Interviewer: A phenylalanine sits on a helix at this site on RnfG, an electron transport complex protein. How does our 63-residue minibinder meet it?

The target is: MEKPKIVICIGSSCFSRGNTKNVEIAEKYLEENGYKDEVDVDLSGSLCQGHCAEGPIVVINDRIYTKVDTGLMLDLLRQALPPKEQKK

The starting binder is: SMYNKIKRAVFKRIITEFERRLERIKAENAGKSEDETQKLIDPLHDEFMKVFNRMVAEEMAKQ

Structure prediction before any mutation:
């Protein structure tokens, strides 16, 4: 099975709505929970075509999520990539 | 992938300056609508994408 994939939109509307903070959150989450090399994270400027009003946009394993504030970003990460028990 | 790792590294290197400029635009235009403010942000975003894509291409060429 291929690695899980996350795409974070860095298009103009998502940029202005703070999706850059979601990039930081994803990086921190993967690092702290042992997923750094197990998940592929892409940044795309063309992701929100047709969805600009619904930003910030994040795609996780080909599912599109809209209006992703920082709290929702954490919830989505926890759902898709559960914290590994006793990994430390 | 290596390409996506390079994108994130470049993003991290340049984003702080562009976030500062973004926040300045927002602060100077707080009384305007989102649509009006977005028109001022679009040129900043264009510059960000040009710098970002150029630096990613340069790092990819080193691989």
């Amino acid at each position: 099975m291929e690695k899980p994939k996350i795409v974070i939109c860095i298009g103009s509307s998502c940029f202005s709505r703070g999706n850059t903070k979601n990039v930081e959150i994803a990086e921190k989450y993967l690092e702290e929970n042992g997923y750094k090399d197990e998940v592929d994270v892409d940044l795309s400027g063309s992701l929100c075509q047709g969805h600009c009003a619904e930003g910030p946009i994040v795609v996780i394993n080909d599912r599109i999520y809209t209006k992703v504030d920082t709290g929702l970003m954490l919830d989505l990460l926890r759902q898709a990539l559960p914290p590994k028990e006793q990994k430390k | 992938s290596m390409y996506n790792k390079i994108k994130r590294a470049v993003f991290k290197r340049i984003i702080t300056e562009f976030e500062r400029r973004l926040e300045r635009i927002k602060a100077e235009n707080a009384g305007k609508s989102e649509d009006e403010t977005q028109k001022l942000i679009d040129p900043l975003h264009d510059e960000f994408m040009k710098v970002f894509n150029r630096m990613v291409a340069e790092e990819m060429a080193k691989q």

Designer: Binder Leu22, Ile41, Leu44, His45 and Phe48 surround that residue, target Phe15, while the binder's first helix also reaches a target strand, Asp40 to Leu43. Every structure here, and every verdict on binding, is computed rather than measured. Each mutant is compared with the parent, the best design so far.

Interviewer: Is the K7M, F11L, H45D mutant a stronger binder?

Designer: No, it is predicted to be far weaker. Met7 loses lysine's salt bridge to target Asp42, Leu11 no longer reaches target Thr20, and Asp45 gives up histidine's contacts with target Ile10 and Phe15. The pose shifts, and no single replacement can be blamed.

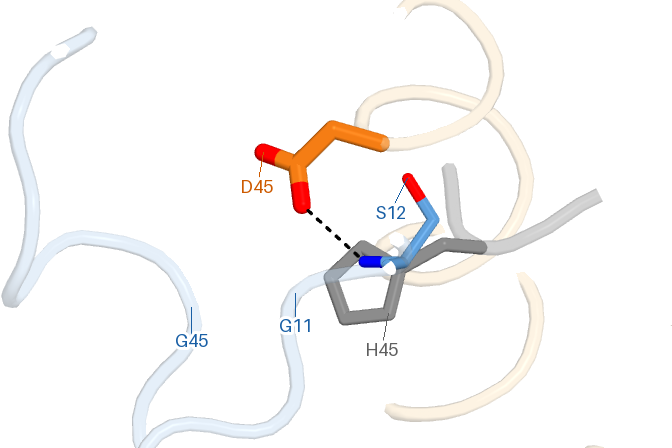
H45D near target Gly11 and Ser12, with the old binder overlaid on the new pose, the old side chain gray, the new orange and target residues blue. Each close-up shows one of several predicted models, with close polar atoms joined by dashes; the text follows the consensus of the predictions, so the two can differ.

Interviewer: Would K5T, E19R and D42S be a gain or a loss?

Designer: Neither, by prediction, so the parent stays. Binder position 19 trades a salt bridge with target Lys21 for one with Glu24. Thr5 loses a bridge to target Asp37, and Ser42 a hydrogen bond to target Ser12. These effects may be small or may cancel.

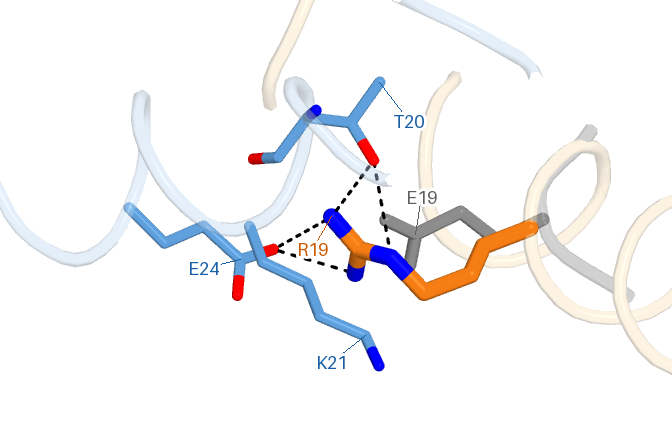
E19R beside target Thr20, Lys21 and Glu24.

Interviewer: True or false: N4F with L22T would impair recognition.

Designer: True, modelled recognition suffers. Phe4 rests against the target strand but cannot keep asparagine's hydrogen bond to Asp40. The shorter Thr22 only grazes target Phe15 and Ser16, and binder Ile41 and Leu44 lose Phe15 too, suggesting a loosened hydrophobic cluster.

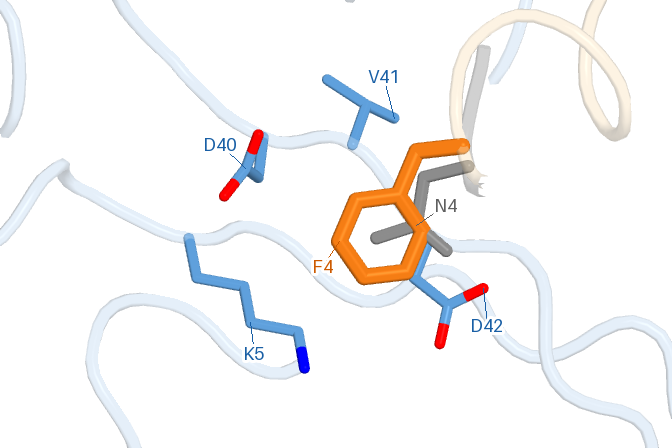
N4F beside target Lys5, Asp40, Val41 and Asp42.

Interviewer: How would R8E and F52L change engagement?

Designer: Predicted engagement is about unchanged, and neither is kept. Glu8 faces target Glu27 with like charge where arginine makes a salt bridge, and Leu52 loses most of the packing against target Ile10 and Leu43. The contacts don't explain this tolerance.

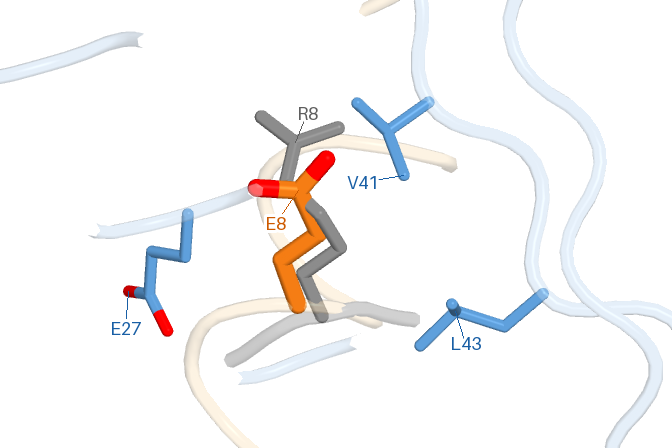
R8E near target Glu27, Val41 and Leu43.

Interviewer: Estimate whether E23D with K50D improves, impairs or maintains binding.

Designer: It is expected to maintain binding, so the parent stays. Neither binder position has a lasting target contact before or after.

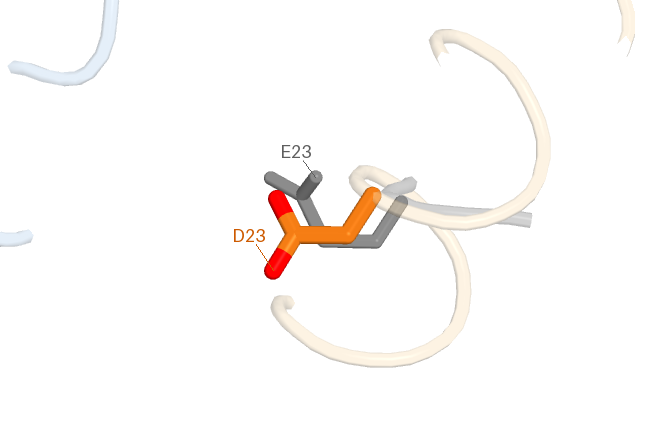
E23D, with no target residue close enough to draw.

Interviewer: Is the N4H, R8K mutant a stronger binder?

Designer: Yes, it is predicted to be stronger and becomes the parent. His4 keeps the hydrogen bond to target Asp40. Lys8 keeps the salt bridge to target Glu27 but drops arginine's bond to the target Val41 backbone. With no new contact, the reason for the gain is unclear.

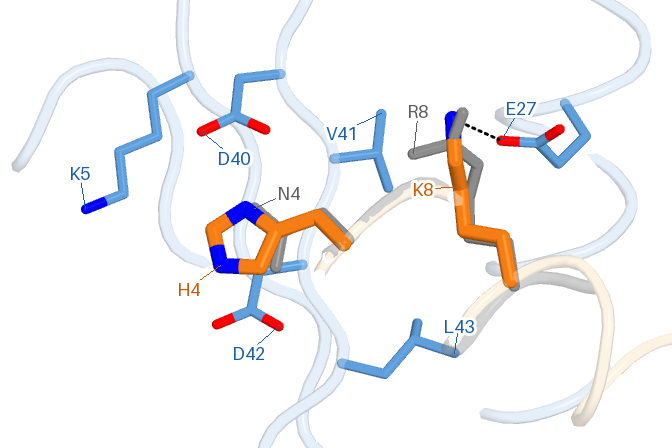
R8K and N4H beside target Glu27 and Asp40 to Leu43.

Interviewer: Would K8L, E23Y, I41E and L44A be a gain or a loss?

Designer: A large computed loss. Leu8 cannot form the salt bridge to target Glu27, and Tyr23 finds no steady partner. Glu41 hydrogen-bonds to target Ser16, but both it and Ala44 let go of target Phe15. Uncovering that hydrophobic ring plausibly contributes.

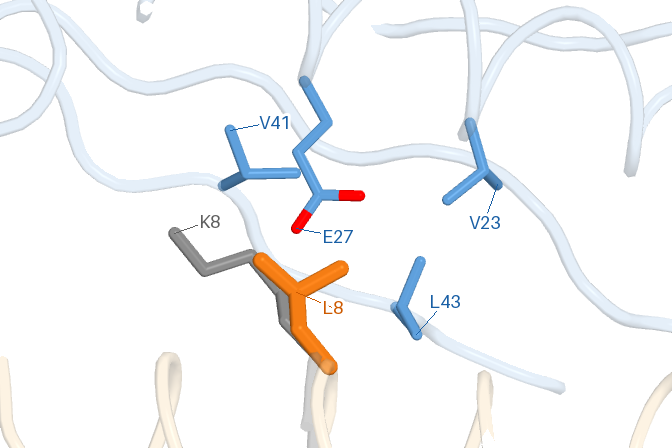
K8L near target Val23, Glu27, Val41 and Leu43.

Interviewer: True or false: K7R, I41P and D42T would impair recognition.

Designer: True, and severely, in the prediction. Arg7 preserves lysine's contacts, but Pro41 loses target Phe15, and binder Thr42 and Gln38 no longer hydrogen-bond to target Ser12. Proline lacks a backbone amide hydrogen and may distort the second helix.

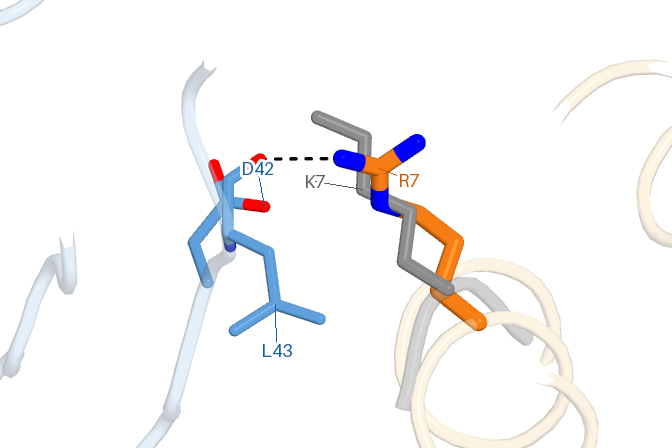
K7R beside target Asp42 and Leu43.

Interviewer: How would K8L, I15L, F48Y and F52W change engagement?

Designer: They greatly weaken modelled engagement. Leu8 forfeits the salt bridge to target Glu27. Leu15 and Trp52 retain their predecessors' partners, and Tyr48 adds target Thr20, while binder Phe11 loses target Val23. The larger rings may crowd the interface, though the contacts hardly explain so large a drop.

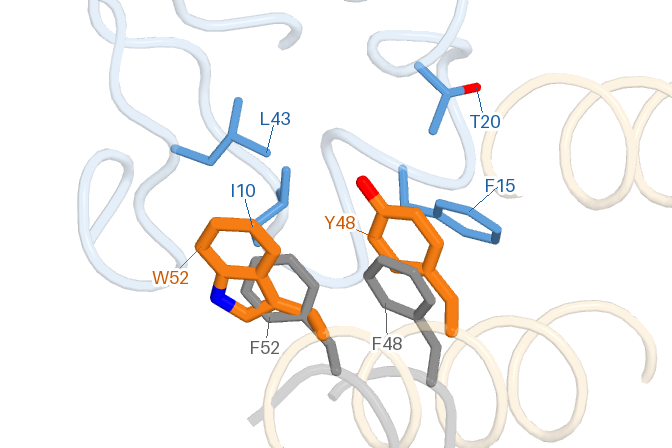
F52W and F48Y near target Ile10, Phe15, Thr20 and Leu43.

Interviewer: Estimate whether S1K, K5P, K7R and H45R improve, impair or maintain binding.

Designer: They are expected to impair it badly, and no reliable binding arrangement emerges. Pro5 may disrupt the first helix, and Arg45 may not fit where histidine bonds to the backbone of target Ile10 and Ser12.

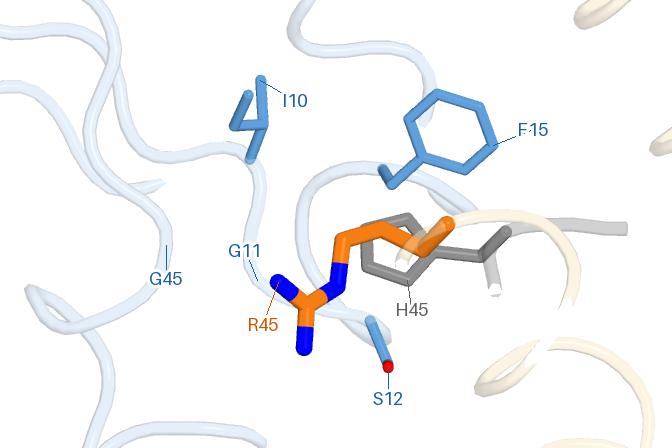
H45R with target Ile10, Gly11, Ser12 and Phe15.

Interviewer: Is the I15L, E19Y, Q38F, F52L mutant a stronger binder?

Designer: No, it is computed to be much weaker. Leu15 still meets target Thr20, but Tyr19 loses the hydrogen bond there. Phe38 substitutes packing for glutamine's bonds to target Ser12 and Ser16, and Leu52 only brushes target Ile10. Since F52L is tolerated alongside R8E, the lost polar bonds are likelier suspects.

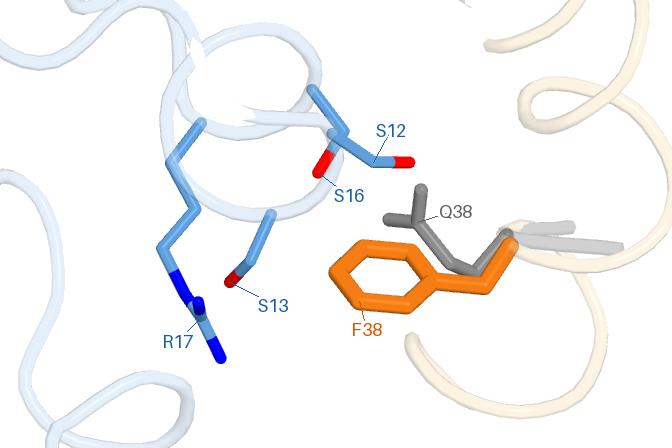
Q38F beside target Ser12, Ser13, Ser16 and Arg17.

Interviewer: Would H4N with I15M be a gain or a loss?

Designer: A predicted loss. Asn4 keeps the bond to target Asp40 and regains Val41, while Met15 reaches target Phe15 as well as Thr20. Contacts are added, so they don't account for the decline.

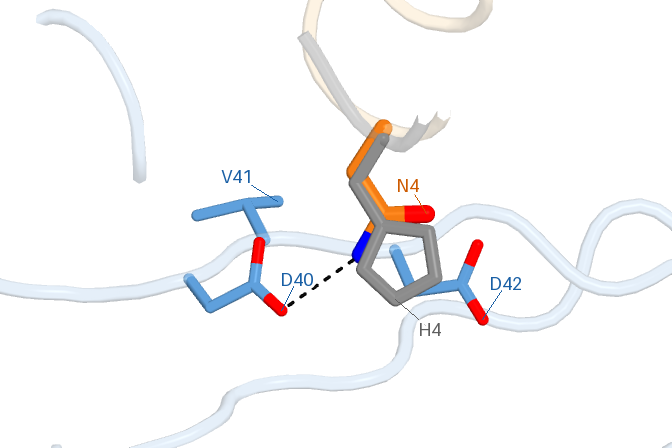
H4N beside target Asp40, Val41 and Asp42.

Interviewer: True or false: K8R, F11M, L22Y and D42L would impair recognition.

Designer: True, computed recognition falls sharply. Arg8 regains its bond to the target Val41 backbone, but Met11 trades target Thr20 and Val23 for Ile10. Tyr22 loses target Ser16, and Leu42 the bond to target Ser12. Binder Ile41 and Leu44 come off target Phe15, perhaps displaced by the bulky tyrosine.

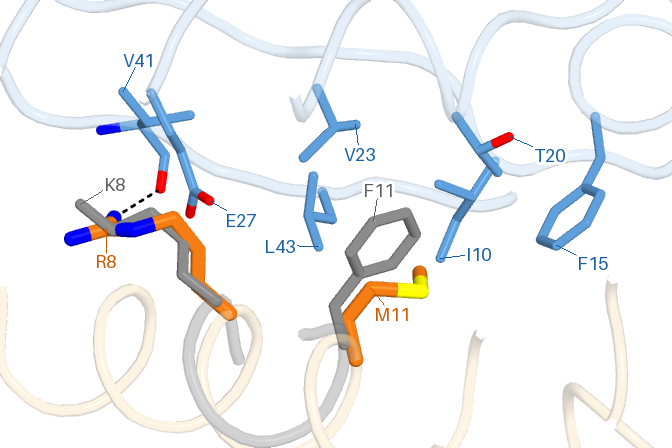
K8R and F11M near target Ile10, Thr20, Val23, Glu27 and Val41.

Interviewer: How would M2N, T16F, F18Y and E23D change engagement?

Designer: They strengthen predicted engagement, and this mutant becomes the parent. Binder positions 2 and 16 make no steady target contact, Tyr18 skims target Phe15 as phenylalanine does, and Asp23 loses a faint touch on target Lys21. The contacts offer no explanation.

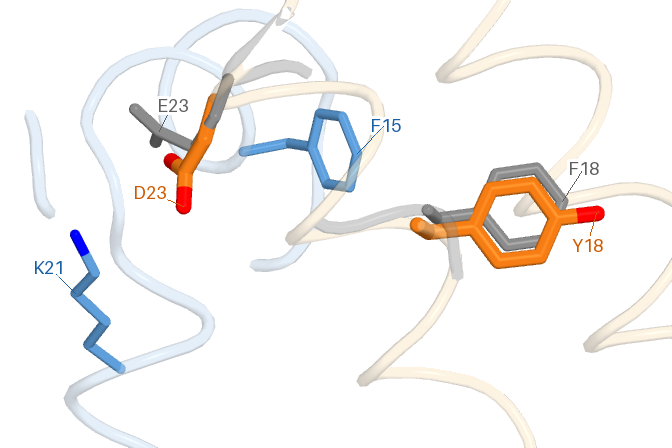
F18Y and E23D with target Phe15 and Lys21.

Interviewer: Estimate whether K12P with L44P improves, impairs or maintains binding.

Designer: It is expected to impair binding greatly, and the mutant cannot be placed with confidence. In the parent, Lys12 grazes target Glu27 and Leu44 lies against target Phe15. A proline in each helix probably damages the fold.

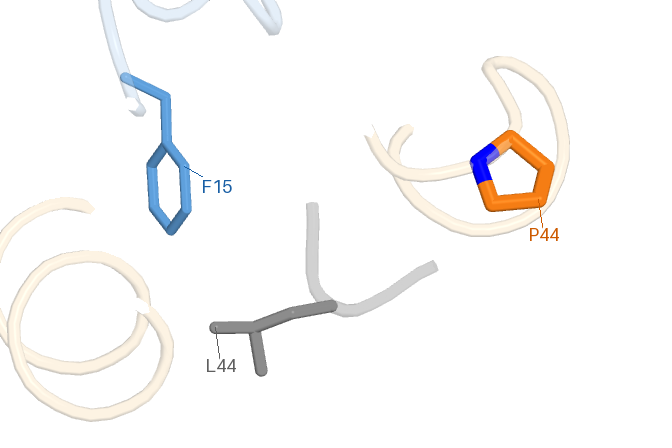
L44P near target Phe15, with the mutant laid onto the parent's pose.

Interviewer: Is the K26R, T37I, I41S mutant a stronger binder?

Designer: Yes, it is modelled as stronger, and all three are kept. Arg26 retains the bond to the target Ser16 backbone, and position 37 still has no steady contact. Ser41 gives up target Phe15, and binder Asp42 its bond to target Ser12. Binder Gln38 exchanges its bond to target Ser16 for packing against Ser13 and Ser16. A smaller residue 41 may let the helix settle differently, but no replacement is isolated.

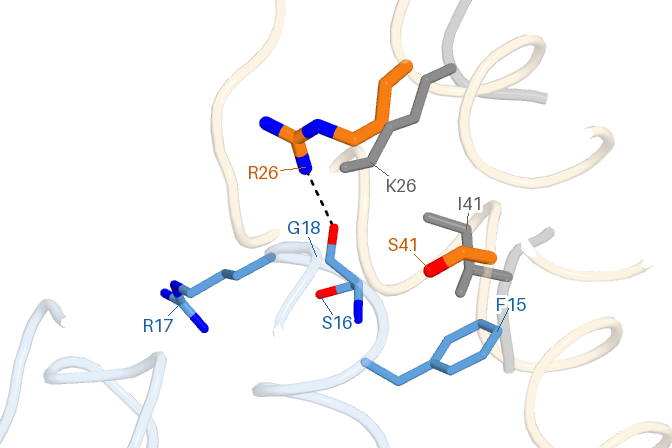
K26R and I41S beside target Phe15, Ser16, Arg17 and Gly18.

Interviewer: Which design is best overall?

Designer: That mutant, which carries M2N, N4H, R8K, T16F, F18Y, E23D, K26R, T37I and I41S. It is predicted to bind far better than the start, with a confidently modelled interface in which binder Asp23 now forms a salt bridge with target Lys21.

Its sequence is: SNYHKIKKAVFKRIIFEYERRLDRIRAENAGKSEDEIQKLSDPLHDEFMKVFNRMVAEEMAKQ

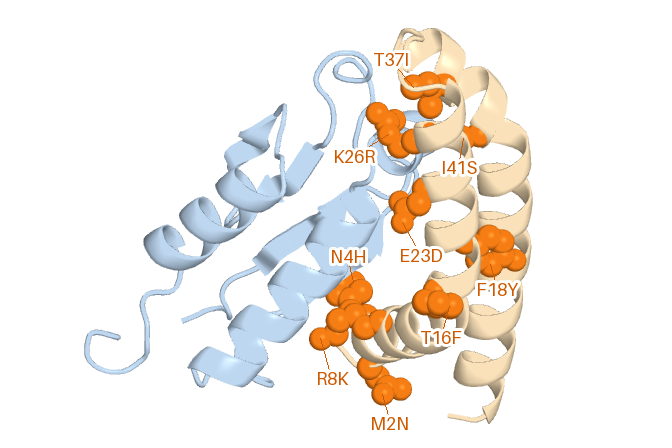
The final complex, with the target pale blue, the binder pale orange and side chains that differ from the start as orange spheres.

Interviewer: What does this target want from a binder?

Designer: The predictions favor hydrophobic cover for target Phe15 from binder Leu22, Leu44 and Phe48, while Ile41 is dispensable in at least one combination. Binder Phe11, Ile15, Met49 and Phe52 extend that nonpolar face across target Ile10, Thr20, Val23 and Leu43.

They also favor hydrogen-bonding side chains around it: binder His45 for the backbone of target Ile10 and Ser12, Gln38 for target Ser12, Arg26 for the target Ser16 backbone, and Glu19 for target Thr20. Along the acidic strand, binder His4 and Lys7 pair with target Asp40 and Asp42. Binder Lys8 lies against target Glu27, though a salt bridge there appears optional.

They disfavor mutants with helical prolines, several lost contacts around target Phe15, or aromatic rings in place of those hydrogen-bonding residues. Because every mutant combines replacements, these preferences remain inferences.